The target is a bacterial heme NO-binding domain-containing protein with this sequence: MKGAVFTELFDYVEDAHGPEFLQETIDAADLPTKGVYATTGTYPTSEMVSLVSVLSNSSGIAVPDLLRVFGEHLFGRFTVSYPALFEGCDDAFSFLASVENVIHMEVRKLYPDAELPTFETAVHTDTHLQLIYRSRRHMGDLCEGLIRGCLAHFEEEAVITRTTLEESPDSVIKFDIEKQPK

The starting binder is a 65-residue, three-helix miniprotein: SEEESEIRVFELALLTYELMKSSPPSEKTKALALMGFKAMFTMDDDAIDEAIELIEDFLEELRSQ

The predicted pose of the binder on its target:
Amino acid sequence: MKGAVFTELFDYVEDAHGPEFLQETIDAADLPTKGVYATTGTYPTSEMVSLVSVLSNSSGIAVPDLLRVFGEHLFGRFTVSYPALFEGCDDAFSFLASVENVIHMEVRKLYPDAELPTFETAVHTDTHLQLIYRSRRHMGDLCEGLIRGCLAHFEEEAVITRTTLEESPDSVIKFDIEKQPK
Amino acid sequence: SEEESEIRVFELALLTYELMKSSPPSEKTKALALMGFKAMFTMDDDAIDEAIELIEDFLEELRSQ
Repeated sequence: MKGAVFTELFDYVEDAHGPEFLQETIDAADLPTKGVYATTGTYPTSEMVSLVSVLSNSSGIAVPDLLRVFGEHLFGRFTVSYPALFEGCDDAFSFLASVENVIHMEVRKLYPDAELPTFETAVHTDTHLQLIYRSRRHMGDLCEGLIRGCLAHFEEEAVITRTTLEESPDSVIKFDIEKQPK
Repeated sequence: SEEESEIRVFELALLTYELMKSSPPSEKTKALALMGFKAMFTMDDDAIDEAIELIEDFLEELRSQ
């Protein structure tokens, strides 16, 4: 893992919790590096695991929720940095359903040979979107955060239910997104 | 492990965030940020690993200028 990843985490923690909390987190993690990372250096992933674990303990926020909150924050960054991507989309469901086509066009301009992943939209009504994913790894908290960030951008309230349909050999994960009445 | 898988996705998220913070808008920066977003959003393990490598290489290139 590159040192830049660690320094970016530190910038985020400082912005969210202040410099004293960041320093306490670094000290408590008892890292071989002592929290000093060269931007281009390569470091063990175990130091990130230790930092995230200490951050979770110190903040009182479970690791899945930290990842989800960061996913929400990251989506907010996309809306500020690339507002043109959201032109022509009136709601979260329209954007989430169309993401494949829009991103394919933009990426293919510079990376024509890129193999871009796809996902399944199994249900799409005015009030219910169902997304189905197949992964060799169990991941979903950051993805849920991205979905929540999208809903927040469009000022929509929804209940999100994540269900694991199959665990082996691949995980099949389903998100049900159900809009709430005003 | 499941924990290590979530940490790899978090690595991509942090790299994508850094990319969008540190660069003026450009077609290449936009394409890489969108690759990161799509990899995270689709939860595709191979796409996540590819996006990490491409974004890291680009960020290193920027620092050398």

The site is largely hydrophobic, with charged edges. Helix 1 of the binder lays Phe10, Leu14 and Tyr17 around target Phe70. Helix 2 sets Phe37 and Phe41 among target Phe75, Val99, Phe119 and Leu146, while acidic residues early in helix 3 face target Arg136 and Arg137. All structures and effects on binding described here are computed rather than measured. Each mutant is built from and compared with the reference, meaning the best design so far, which at first is the starting binder.

The first mutant changes binder Ile7 to Val, Glu50 to Gln and Arg63 to Leu. Predicted binding is about the same, and the reference stands. The shorter Val7 keeps target Met48 and Val49 but no longer reaches Thr45 or Val52. Gln50 gains a hydrogen bond to the backbone of target Glu115, and Leu63 rests on target Thr39 and Thr40. These small losses and gains may cancel, or may simply matter little.

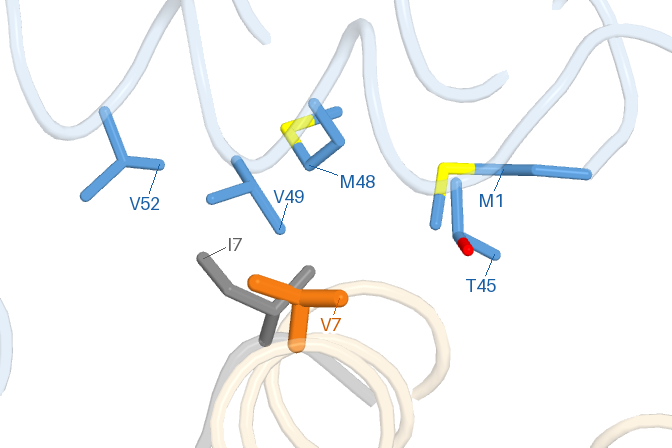
Binder Ile7 to Val near target Thr45, Met48, Val49 and Val52, with the old side chain gray, the new one orange and target residues blue. In every panel, a dashed line is a polar contact in that particular model; the discussion ignores those that don't recur across predictions.

Changing Glu6 to Leu, Glu11 to Arg and Ala13 to Thr makes predicted binding much weaker. Leu6 adds a contact with target Val63, but Arg11 leaves target Val5 and Thr13 leaves target Leu142. Binder Phe10 also loses target Leu9 and Met48. Helix 1 may sit less snugly, although no single substitution can be blamed.

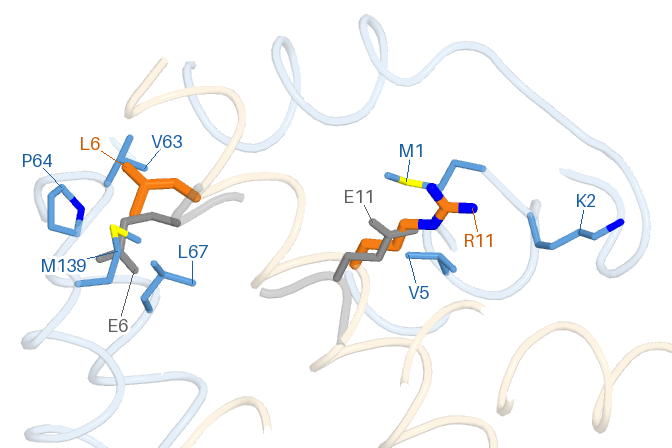
Binder Glu6 to Leu and Glu11 to Arg, with target Met1, Val5, Val63, Leu67 and Met139.

With Thr29 to Arg alone, predicted binding is far weaker. Binder Thr29 only grazes target Tyr82, and the mutant cannot be placed reliably on the target, so there are no new contacts to inspect. One possibility is that a long, charged side chain finds no room where the small threonine fits.

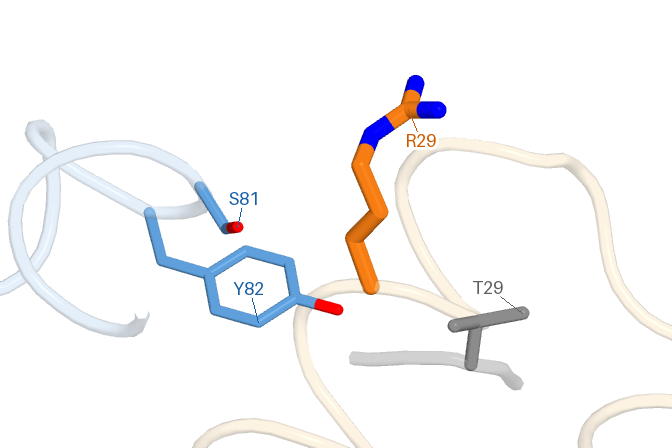
Binder Thr29 to Arg, overlaid on the reference pose beside target Ser81 and Tyr82.

Another single substitution, Phe41 to Met, gives stronger predicted binding. The binder's phenylalanine lies against target Leu96, Val99, Phe119 and Leu131, whereas methionine keeps Phe119 and reaches Cys143 and Leu146. Both side chains are hydrophobic, but methionine is slender and flexible, so it may follow the shape of this pocket better than a rigid ring. This mutant becomes the reference.

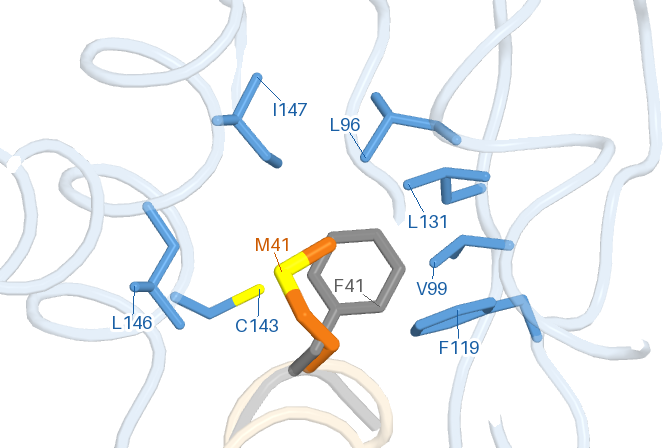
Binder Phe41 to Met among target Leu96, Val99, Phe119, Leu131, Cys143 and Leu146.

A mutant combining Ala13 to Met, Phe37 to Leu and Ala47 to Gly has much weaker predicted binding. Met13 adds target Leu74, while Leu37 gives up target Phe78 and Ile103 and picks up Phe95. Gly47 retains little of alanine's contact with target Pro117. The missing aromatic ring, crowding at position 13 and glycine's tendency to loosen a helix are all plausible causes.

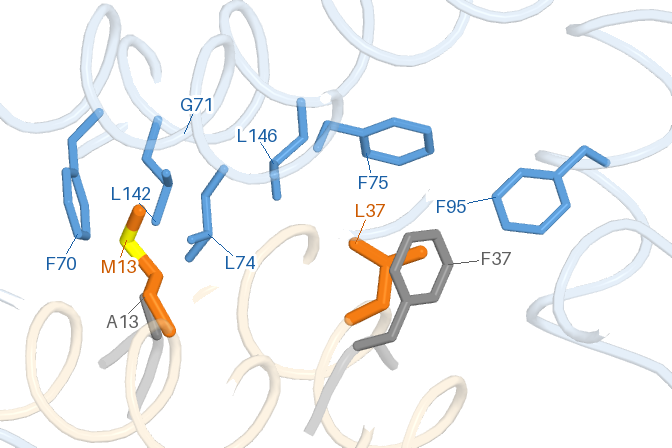
Binder Phe37 to Leu and Ala13 to Met, with target Phe70, Leu74, Phe75, Phe95 and Leu146.

When Phe10 to Ser, Tyr17 to Phe and Asp45 to Thr are made together, predicted binding is far weaker. Serine cannot fill the space that binder Phe10 occupies among target Leu9, Met48, Val52, Leu67 and Phe70. Phe17 lacks tyrosine's hydroxyl and loses the hydrogen bond to target His73. Thr45 forfeits a hydrogen bond to target Ser135 and salt bridges to Arg136 and Arg137. Hydrophobic and polar contacts disappear at once, so their shares of the loss cannot be separated.

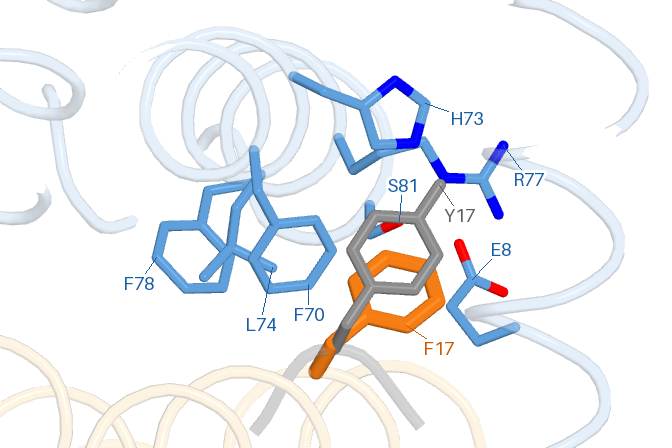
Binder Tyr17 to Phe beside target Glu8, Phe70, His73, Leu74, Arg77 and Phe78.

The pair Ser5 to Val and Ala31 to Glu also makes predicted binding much weaker. Val5 scarcely meets target Arg137, on which the serine rests. Binder Ala31 lies against target Tyr111, but Glu31 finds no lasting partner. Each substitution may be mismatched to its surroundings, one putting a nonpolar group beside a charge and the other a charge where a methyl group fits.

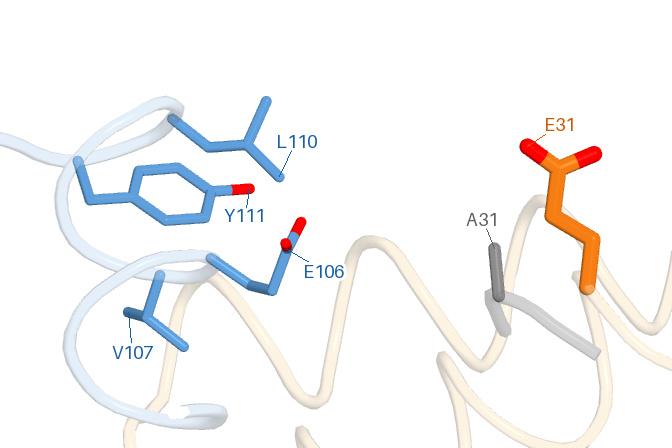
Binder Ala31 to Glu near target Glu106, Val107, Leu110 and Tyr111.

The next mutant carries Glu11 to Asn, Leu14 to Phe and Met43 to Tyr. Its predicted binding is far weaker. Asn11 loses target Val5, while Phe14 touches the same residues as the leucine. Tyr43 keeps its backbone hydrogen bond to target Ser135, but leaves Tyr133, Cys143 and Phe175 and meets Arg137 instead. Either new ring may be too bulky for its place, though the contacts do not settle this.

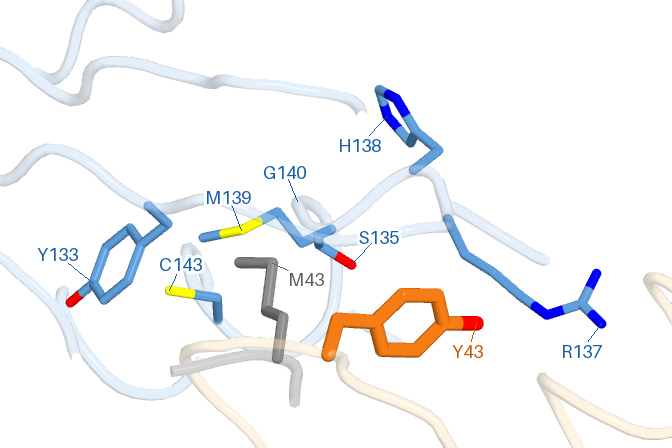
Binder Met43 to Tyr with target Tyr133, Ser135, Arg137, Met139 and Cys143.

Together, Ala33 to Tyr, Asp44 to Ser and Arg63 to Ala leave predicted binding essentially unchanged, and none is kept. Tyr33 stays on target Phe78 and Tyr82 and adds a hydrogen bond to the backbone of Ser81. Ser44 still touches target Pro117, while Ala63 loses target Thr39. Position 33 appears to have room for a larger residue, but the extra hydrogen bond brings no net gain in this combination.

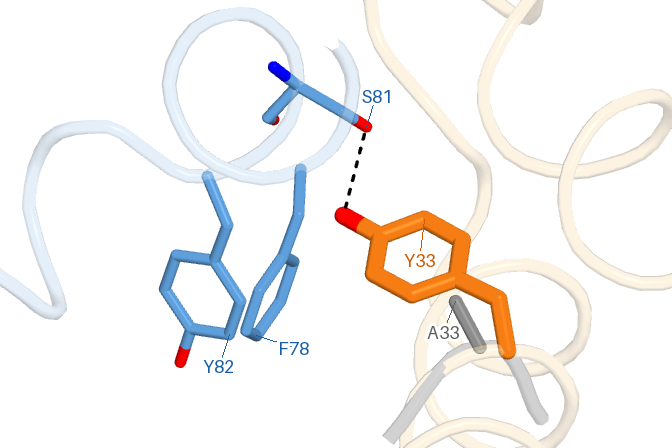
Binder Ala33 to Tyr beside target Phe78, Ser81 and Tyr82.

For Glu11 to Pro, Lys28 to Arg and Phe37 to Leu, predicted binding is weaker. Pro11 preserves the contacts with target Met1 and Val5, but proline lacks the backbone NH that a helix uses for hydrogen bonding. Arg28 trades packing against target Leu110 and Tyr111 for a hydrogen bond to Tyr111. Leu37 this time loses target Phe75 and Ile103. Both mutants containing Leu37 fare poorly, which suggests, without proving, that the ring matters.

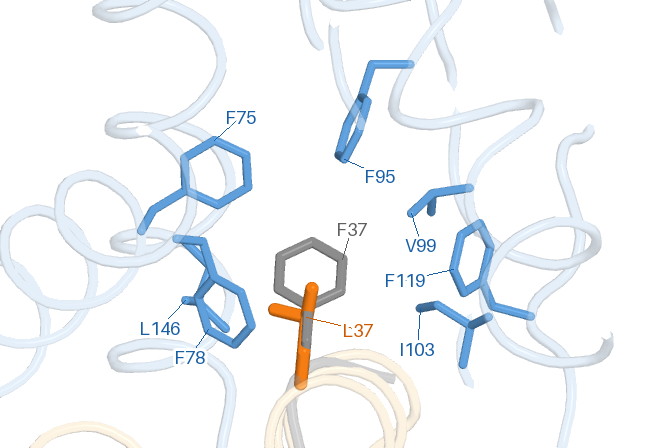
Binder Phe37 to Leu among target Phe75, Phe78, Ile103 and Leu146.

On its own, Glu11 to Ser makes no appreciable difference to predicted binding and is not retained. Serine keeps the contact with target Val5 and drops the one with Met1. Position 11 of the binder thus seems to need neither glutamate's length nor its charge, although this does not show that arginine, asparagine or proline is harmless there.

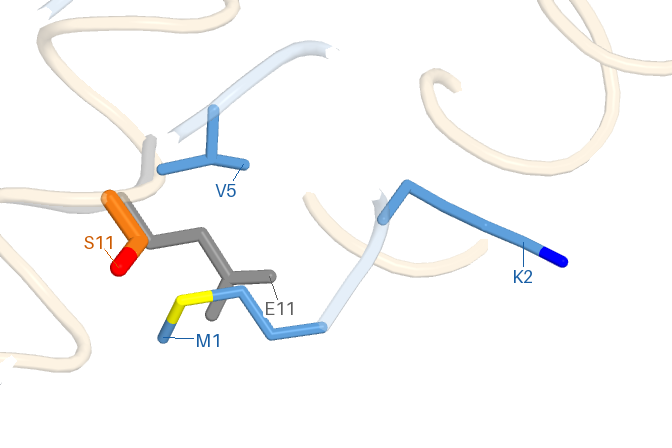
Binder Glu11 to Ser near target Met1, Lys2 and Val5.

With Lys38 to Tyr, Asp45 to Pro and Glu60 to Asp, predicted binding stays level, so the reference is unchanged. Tyr38 keeps lysine's packing against target Ile103, Leu116 and Pro117 and extends it to Glu100, His104 and Phe119. Pro45 touches target Met139 but gives up the polar bonds to Ser135, Arg136 and Arg137, while Asp60 forms a salt bridge with target Lys2. The gains may offset the loss, and Asp45 is evidently replaceable in this setting.

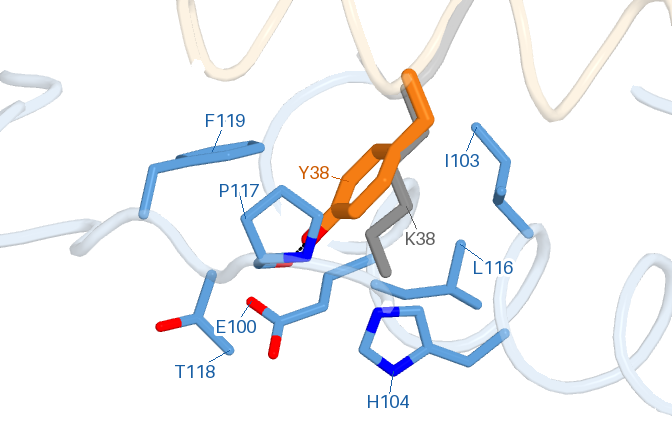
Binder Lys38 to Tyr with target Glu100, Ile103, His104, Leu116, Pro117 and Phe119.

Introducing Leu14 to Arg, Lys28 to Arg and Leu34 to Arg makes predicted binding far weaker. No dependable arrangement of the complex emerges, so only the old contacts offer clues. Binder Leu14 sits against target Val5, Glu8, Leu9 and Phe70, and binder Leu34 against target Ile103 and Glu106. Despite the nearby glutamates, forcing charged groups into these partly hydrophobic spaces is probably costly.

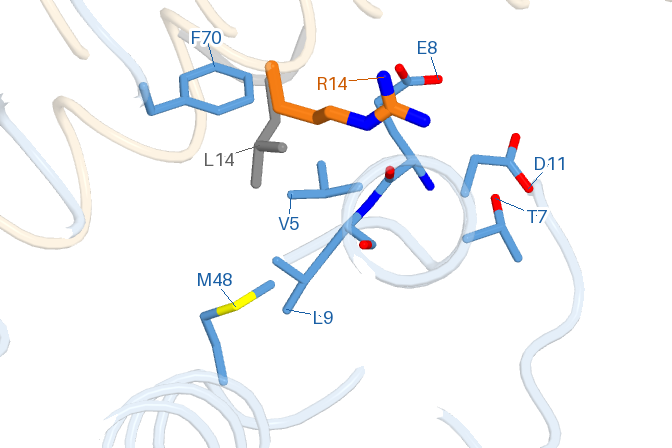
Binder Leu14 to Arg, overlaid on the reference pose near target Val5, Glu8, Leu9 and Phe70.

The mutant with Ala33 to Val and Met43 to Gly shows stronger predicted binding. Val33 presents a larger hydrophobic surface to the same target rings, Phe78 and Tyr82. Gly43 sheds methionine's packing against target Tyr133, Met139, Cys143 and Phe175, yet keeps the backbone hydrogen bond to Ser135. Glycine may relieve crowding or strain in the binder's loop, or valine may supply the gain. Both join Met41 in the new reference.

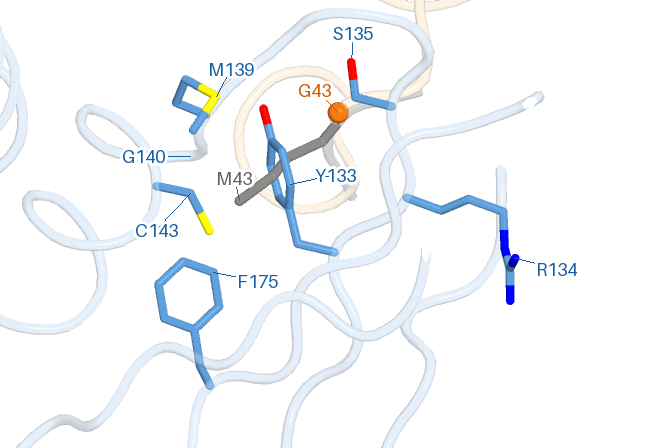
Binder Met43 to Gly beside target Tyr133, Ser135, Met139, Cys143 and Phe175.

Reversing a charge with Glu6 to Arg leaves predicted binding about where it was, and the glutamate stays. Arginine removes the like-charge pairing with target Asp141 and keeps the contact with Leu67, but loses Met139. Either that repulsion is minor or its relief is balanced by other losses, which include the hydrogen bond from binder Gly43 to target Ser135.

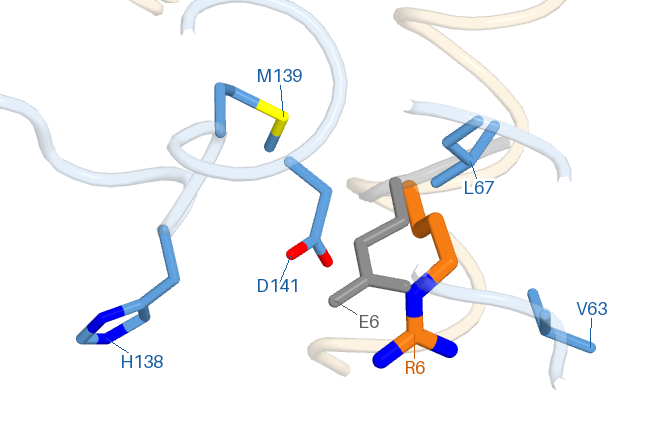
Binder Glu6 to Arg near target Leu67, His138, Met139 and Asp141.

When Ser5 to Asp, Tyr17 to Arg and Lys38 to Phe are combined, predicted binding is stronger. Asp5 forms salt bridges with target Arg136 and Arg137, where serine merely rests on Arg137. Arg17 preserves the hydrogen bond to target His73 and adds salt bridges to Glu8 and Asp15, despite the like charge of Arg77 nearby. Phe38 gives up lysine's salt bridge to target Glu100 and its hydrogen bond to the Pro117 backbone, and nestles among Val99, Ile103, Pro117 and Phe119. Each substitution looks chemically suited to its place, but their separate effects are unknown. All three are carried forward.

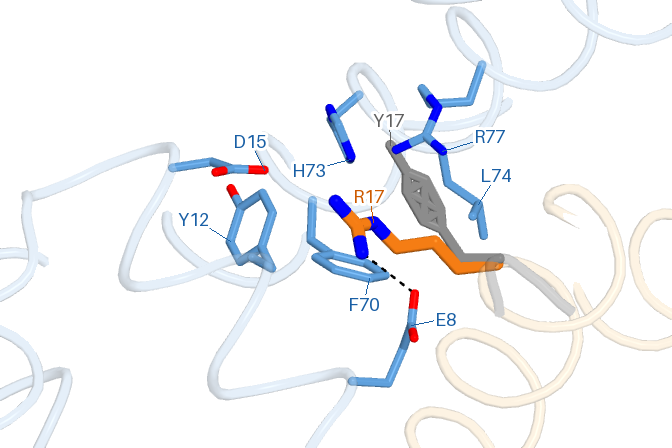
Binder Tyr17 to Arg with target Glu8, Tyr12, Asp15, His73 and Arg77.

This mutant is the best design overall, with far stronger predicted binding than the starting binder and a confidently modelled interface. It carries Asp5, Arg17, Val33, Phe38, Met41 and Gly43, and its sequence is: SEEEDEIRVFELALLTRELMKSSPPSEKTKALVLMGFFAMMTGDDDAIDEAIELIEDFLEELRSQ

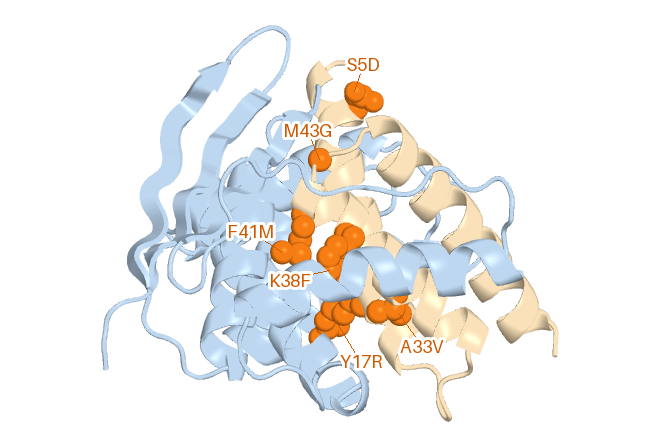
The whole final complex, with the target pale blue, the binder pale orange and the side chains that differ from the start as orange spheres.

Against this target, the predictions favor a broad hydrophobic face spread over two helices. On binder helix 1, Phe10 and Leu14 cover the patch around target Leu9, Met48 and Phe70. On helix 2, Val33, Leu34 and an aromatic residue at 37 gather around target Phe78. A ring at binder position 38 is accommodated beside target Pro117 and Phe119. The clearest single preference is for flexible methionine over phenylalanine at binder position 41, and in the following loop glycine at 43 suffices to hold the backbone hydrogen bond to target Ser135.

At the edges, the best-scoring combination matches the target's charges: binder Asp5, Asp45 and Asp49 face target Arg136 and Arg137, while binder Arg17 and Lys21 face the acidic patch of target Glu8, Asp11 and Asp15. Within the binder, the predictions disfavor arginine at 29. With less certainty, because these substitutions come in groups, they also argue against charges at 14, 31 and 34, smaller side chains at 10 and 37, and a bulky ring at 43.